# Shaping a nanobody against an MmcQ/YjbR family protein

A surface that mixes oily side chains with acids, bases and histidines poses a chemical problem: a binder must cover the nonpolar parts without leaving polar groups stripped of water and unpartnered. Our target, an MmcQ/YjbR family DNA-binding protein from Nakamurella leprariae, offers such a surface. Every structure here is predicted, and every verdict on binding is computed from those structures, not measured.

The target sequence, possibly one domain of the protein: MHATAARRATELLDVTRSFPFGPDTEAFKVRERIFLMTGRLTGSPILTMKCDPLQGESLRAELAVITPGHHMNKRHWISVAAGPGVTAELIDELVTDAYLLVVGALPRARRPALPDELARLVRRPGS

The starting nanobody: EVQLVESGGGLVQAGGSLRLSCVASGIDVSDNAFAWYRQPPGNERDWVATISEDGIKYADSVKGRFTVSRDNAKNTLYLQMNSLEPEDTATYYCWDADDDIWGQGTLVTVSS

Predicted structure:
């Protein structure tokens, strides 16, 4: 689960990695903004990532393994545990969506030069 | 608008204590993860401690000497610093990790 998320995150433009909360939690950033963290809850791997609040509510209603963001703001972040319905395709989608949310919140001059298909998906105001 | 304002810094003798405050506005301190950082003169910012719903973590260099807490009624984070050493001299910052917002910092100077 961590490896899938990390692979997708590092395929995205201008992603950096660091440990801003100490050695046990890795953060993935674009323009110094965190969009994804890999960590553990009670010894089990979790992903924590930025999410649109309405999408987050919908995901949590559908999948028991998706919960409000561990350690983070419960409205704007989700956590994903391993379990039923957590496919590599879902992880790739969620990681991509988290990245685009953060990019969309940046001023246009600060945004990475995204490929057209990703640029069209940027959902946050930023013009 | 989220804002963080640190206070409580000053000059203290080695072995002394100080309590730093970080007053938040535009967000509830109970909702986000926060960290304390410090920047020694001429050096990079170093992680000190993190407080979140899942608990509190400390850097090895401050364990047993520093305590992080929050007071939700005052919307304030605290860093209690005991047994201060000259190497603790730094500008101390609080950080809202969710919003990537930093305070302006408060200077702590520990004299030998």
């Amino acid at each position: 689960m961590h490896a899938t998320a990390a692979r997708r995150a590092t395929e995205l433009l201008d992603v950096t990695r660091s440990f801003p909360f100490g050695p046990d939690t890795e953060a993935f950033k674009v323009r110094e903004r965190i969009f994804l963290m890999t960590g553990r809850l009670t010894g089990s791997p979790i992903l924590t990532m930025k999410c649109d609040p309405l999408q987050g509510e919908s995901l949590r209603a559908e999948l028991a393994v998706i919960t409000p963001g561990h350690h983070m703001n419960k409205r704007h972040w989700i956590s994903v545990a391993a379990g039923p319905g957590v496919t590599a395709e879902l992880i790739d989608e969620l990681v991509t969506d988290a990245y685009l949310l953060v990019v969309g919140a940046l001023p246009r001059a600060r945004r990475p030069a995204l490929p057209d298909e990703l640029a069209r998906l940027v959902r946050r105001p930023g013009s | 608008e989220v804002q963080l304002v640190e206070s409580g810094g000053g000059l203290v003798q080695a072995g002394g204590s100080l309590r730093l405050s970080c007053v938040a506005s535009g967000i509830d301190v109970s909702d986000n993860a926060f960290a304390w950082y410090r920047q020694p003169p001429g050096n990079e910012r170093d992680w000190v401690a993190t407080i979140s719903e899942d608990g509190i973590k400390y850097a090895d260099s401050v364990k047993g000497r520093f305590t992080v807490s929050r007071d939700n009624a005052k919307n304030t984070l605290y860093l209690q610093m005991n047994s201060l050493e000259p190497e603790d001299t730094a500008t101390y910052y609080c950080w809202d990790a969710d919003d990537d917002i930093w305070g302006q910092g408060t200077l702590v100077t520990v004299s030998s």

Residues are numbered sequentially along each chain, not by an antibody scheme. Each step is compared with the baseline, the best design so far. Initially that is the starting nanobody, which cannot be placed confidently on the target, so its residues have no assignable contacts.

## The binder's CDR3 aspartates

What happens if CDR3, the third binding loop, sheds two negative charges through D98N and D100L? The predicted effect is negative. Asparagine keeps aspartate's shape and leucine adds oily surface, but no reliable pose emerges.

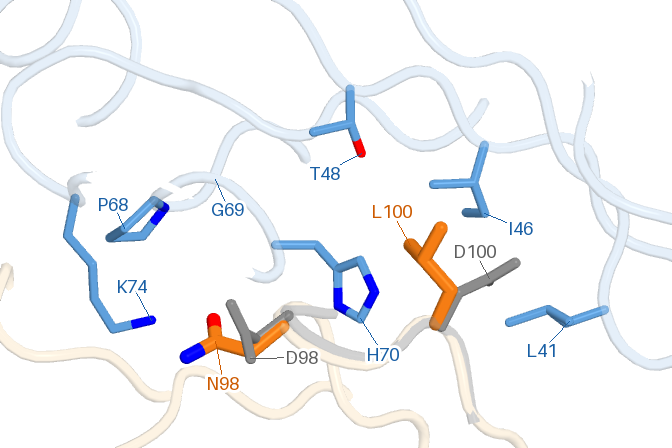
D98N and D100L near target Gly69, His70 and Lys74, with the old binder laid onto the new pose, old side chains gray, new ones orange and target residues blue. Here and below, any dashes link polar atoms that lie close in one sampled model; the discussion ignores those that don't recur across predictions.

Suppose the same aspartates become a flexible, nonpolar methionine and a longer acid, with D98M and D100E? This design is predicted to bind more weakly. Its placement remains uncertain, so contacts cannot tell us why.

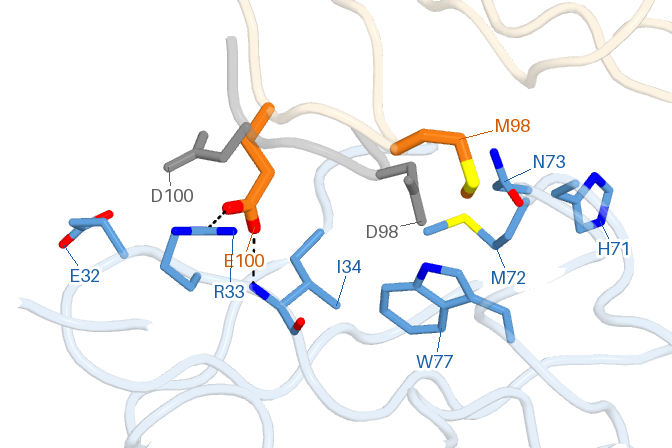
D98M and D100E with target Glu32, Arg33, Met72 and Trp77.

## Across the three binding loops

How about modest changes elsewhere, A33S in CDR1 and S52T in CDR2? Predicted binding weakens. One replacement adds a hydroxyl and the other a methyl, and the nanobody still has no settled position.

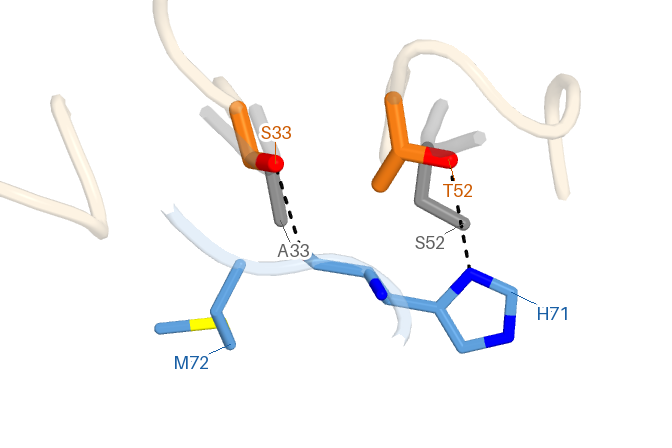
A33S and S52T beside target His71 and Met72.

What if D31E lengthens an acid in CDR1 while D98S exchanges one in CDR3 for a small hydroxyl? The effect is computed to be negative. Without a dependable pose, we cannot say which is responsible.

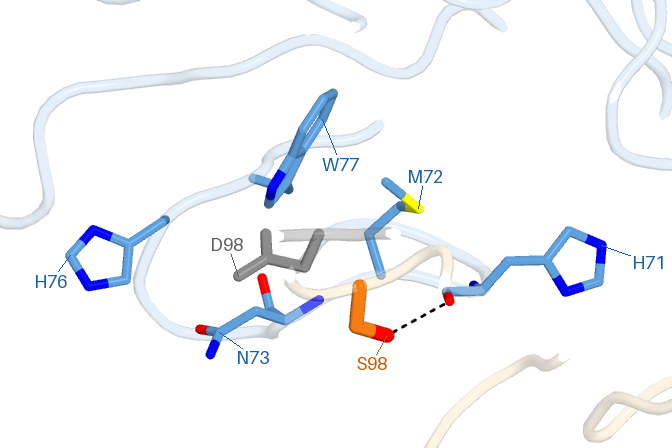
D98S with target Met72, Asn73 and Trp77.

Consider T50I, which makes a CDR2 threonine wholly nonpolar, together with A97G, which removes a methyl from CDR3: better or worse? Weaker binding is predicted. Glycine may loosen the loop, though there is no trustworthy complex to check this against.

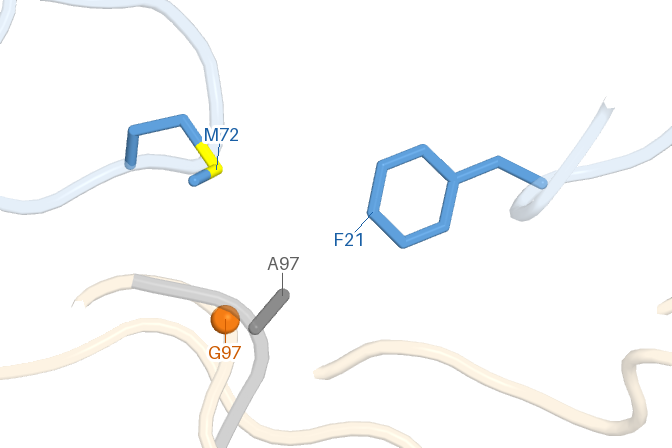
A97G near target Phe21 and Met72.

Does reach matter when charge stays the same, as with D31E in CDR1 and D98E in CDR3? The predicted effect is negative. An extra methylene on each acid does not, in this background, establish a pose.

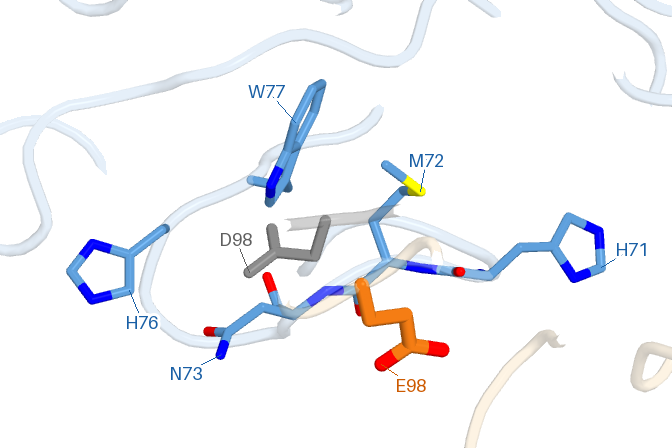
D98E with target Met72, Asn73 and Trp77.

What do two glutamines bring, N32Q in CDR1 and G55Q in CDR2? The nanobody is expected to bind more weakly, and its orientation stays unresolved. Glycine often permits tight turns, so losing it could strain CDR2.

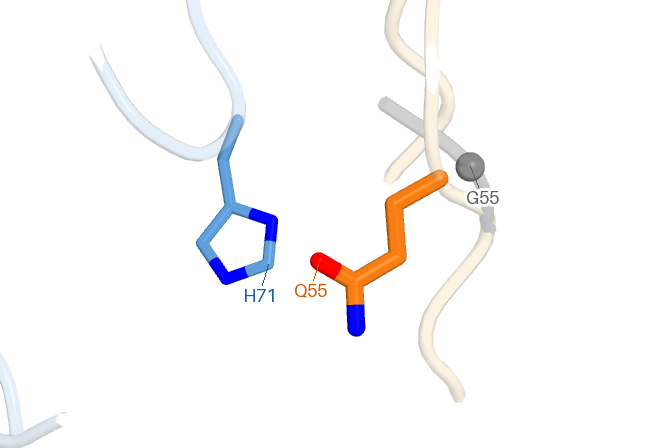
G55Q near target His71, with the old binder laid onto the new pose.

And glutamines at other positions in those loops, with A33Q and D54Q? The prediction comes out negative. A small side chain becomes long and polar and an acid becomes neutral, but no firm contacts explain the loss.

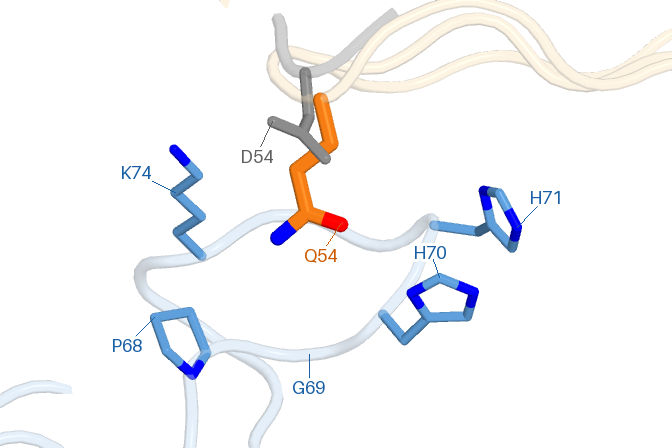
D54Q with target His70, His71 and Lys74.

Back in CDR3, how does D98Q fare alongside D100L? It is predicted to bind more weakly, still without a credible pose. Neither amide at position 98 helps when paired with this leucine.

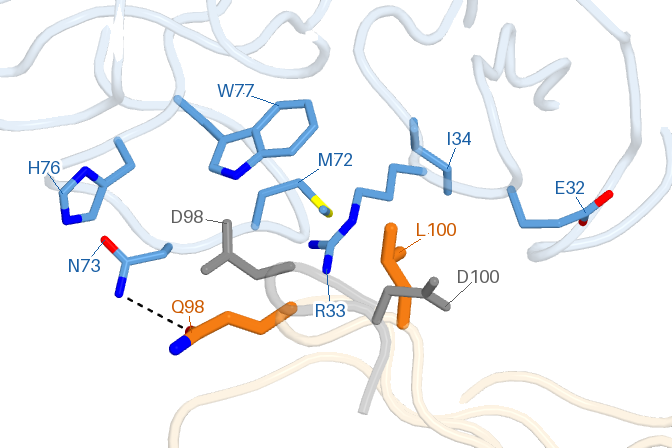
D98Q and D100L with target Glu32, Arg33, Asn73 and Trp77.

What follows when I27F puts an aromatic ring in CDR1 and D99G removes the middle aspartate side chain of CDR3? The computed effect is negative. Either could alter a loop's shape, but the binding mode is too uncertain to judge.

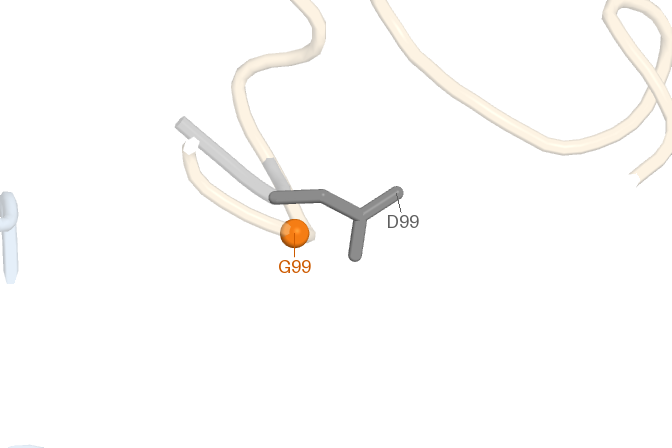
D99G, with no target residue close enough to be drawn.

What of removing two side chains outright, by D31G in CDR1 and S52G in CDR2? Modelled binding is weaker, and no clear pose appears. More flexible loops generally cost more to order on binding, which may apply here.

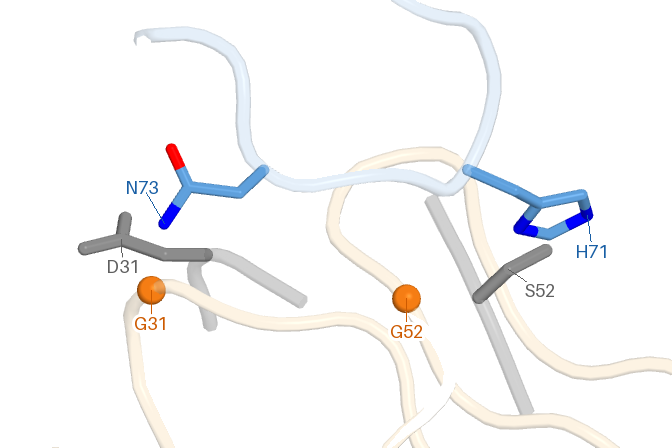
D31G and S52G near target His71 and Asn73.

How does the longer acid of D31E combine with E53P, which trades a CDR2 acid for proline? The predicted effect is positive, and this design becomes the baseline. There is now a pose to read: binder Glu31 grazes target Met72, Asn73 and Arg75, while Pro53 lightly meets target His71, Met72 and Lys74.

Such faint contacts explain little. Proline restricts the backbone and may hold CDR2 in a useful shape. D31E has already appeared in two losing pairs, which points toward the proline, but neither replacement is tested alone.

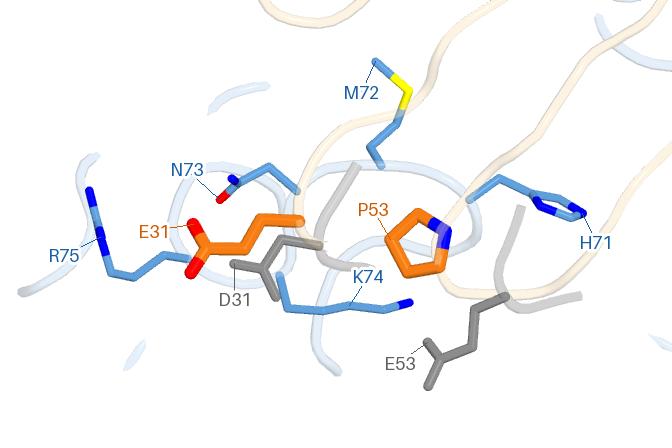
D31E and E53P along target His71, Met72, Asn73, Lys74 and Arg75.

## CDR1 and CDR3

Binder Glu31 only skims the target loop around Asn73, and binder Asp100 rests against target Glu32 and Arg33. What if both become aromatic, through E31F and D100F? The design is predicted to bind far more weakly, and the baseline stands. The pose is no longer dependable. Both positions face largely polar or charged neighbors, plausibly poor company for bulky rings, although either replacement could account for the damage.

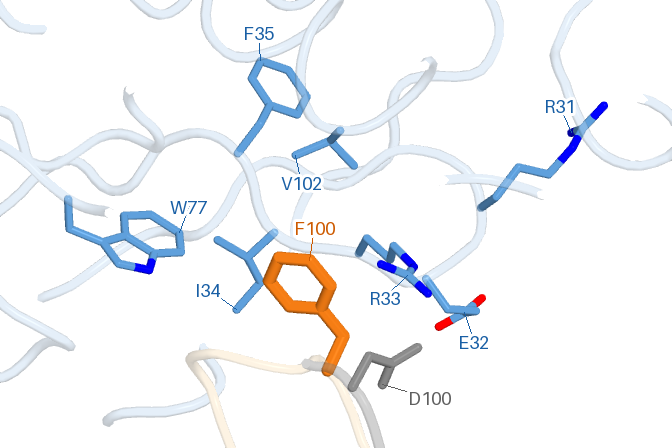
D100F with target Arg31, Glu32, Arg33 and Ile34.

Binder Ala33 just brushes target His71 and Met72. Binder Asp98 lies against target Asn73 and hydrogen-bonds to its backbone and to target Trp77. What comes of enlarging both, with A33L and D98E? The predicted effect is strongly positive, and both replacements join the baseline.

Leu33 now presses against target Phe21 and Met72. Glu98 keeps the hydrogen bond to Trp77 and lies against Met72 and Asn73, giving up the backbone bond. Leucine probably fills a nonpolar space that alanine leaves open, and for which the polar serine and glutamine tried earlier would be less suited. Credit cannot be divided, however. D98E also belongs to an earlier losing pair, so any benefit from it seems to depend on its company.

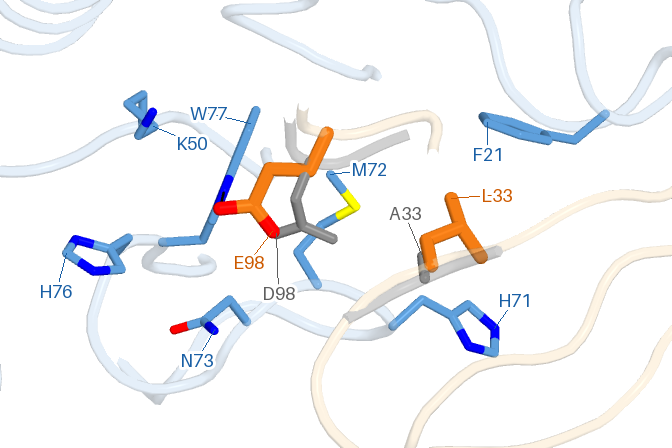
A33L and D98E with target Phe21, Met72, Asn73 and Trp77.

In CDR3, binder Trp95 sits on target Pro20 and Phe21, while Glu98 contacts target Met72, Asn73 and Trp77. How do a smaller ring and a reversed charge fare, with W95Y and E98R? Much weaker binding is predicted, so neither is kept. The nanobody loses its defined placement. Tyrosine may cover the nonpolar patch less well, while arginine cannot accept a hydrogen bond from Trp77 as a carboxylate can and would bring positive charge near target Lys50. Either or both could be responsible.

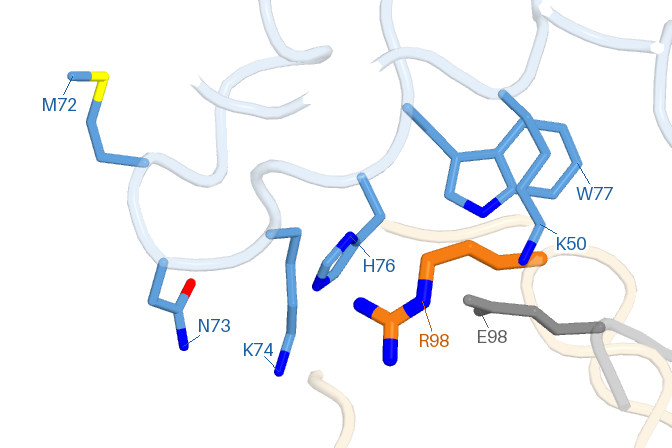
E98R with target Lys50, Asn73, Lys74 and Trp77.

Binder Asp28 in CDR1 makes no lasting contact with the target, while Asp100 lies against target Glu32. What happens when D28S and D100S make both small and neutral? The design is predicted to bind more tightly and becomes the baseline.

Ser28 remains without a steady partner, but Ser100 hydrogen-bonds to the backbone of Glu32. Elsewhere, binder Leu33 gains contact with target His71, and Glu98 forms a salt bridge with target Lys50. Binder Trp95 loses touch with target Pro20, and Ala97 with target Phe21. Removing an acid beside Glu32 probably eases repulsion, and serine offers a small hydrogen-bonding group that leucine and phenylalanine lack. A contribution from D28S cannot be excluded.

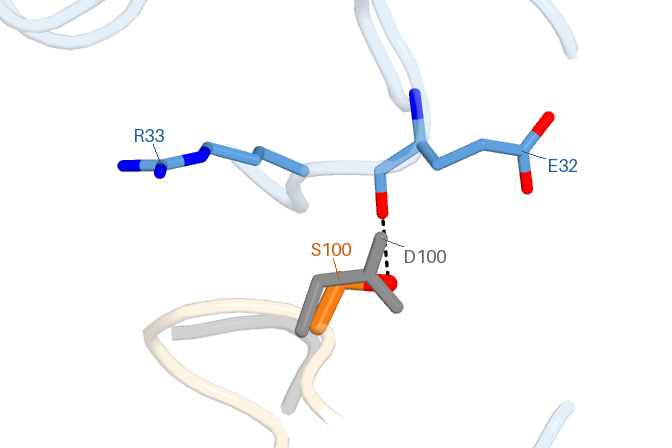
D100S beside target Glu32 and Arg33.

## The whole interface

This is the best design overall. It carries D28S, D31E, A33L, E53P, D98E and D100S, has a confidently modelled interface, and is predicted to bind far more tightly than the starting nanobody.

Its sequence: EVQLVESGGGLVQAGGSLRLSCVASGISVSENLFAWYRQPPGNERDWVATISPDGIKYADSVKGRFTVSRDNAKNTLYLQMNSLEPEDTATYYCWDAEDSIWGQGTLVTVSS

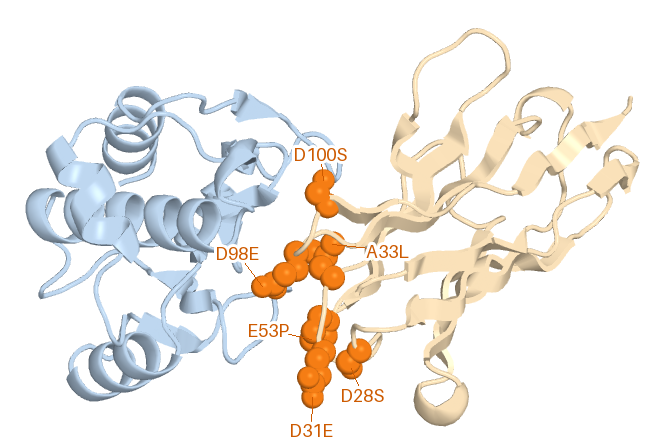
The final complex, with the target pale blue, the binder pale orange and side chains that differ from the start as orange spheres.

What does this target want from a binder? The predictions favor nonpolar cover for target Phe21, supplied by binder Leu33, Trp47, Thr50 and Trp95. Leu33 also reaches target His71 and Met72. Framework residues take part, with Trp47 extending over target Pro20 and Gly22, and Tyr37 hydrogen-bonding to the Pro20 backbone.

Around that patch, the models favor well-matched polar groups. Binder Ser52, Pro53 and Asp54 gather around target His71, with the serine and aspartate providing hydrogen bonds. Asp54 also pairs with target Lys74, binder Lys57 with target Asp24, and binder Asn32 hydrogen-bonds to target Asn73. In CDR3, the preferred arrangement has a long acid at position 98, serving both target Lys50 and Trp77, and a small neutral hydroxyl at position 100 for the backbone of target Glu32.

The predictions disfavor aromatic rings at binder positions 31 and 100 together, and a smaller ring at 95 combined with a positive charge at 98. Polar replacements at 33 and bulky nonpolar ones at 100 appear only in losing designs. Since every step changes two residues, these preferences are firmer for the combinations than for any single position.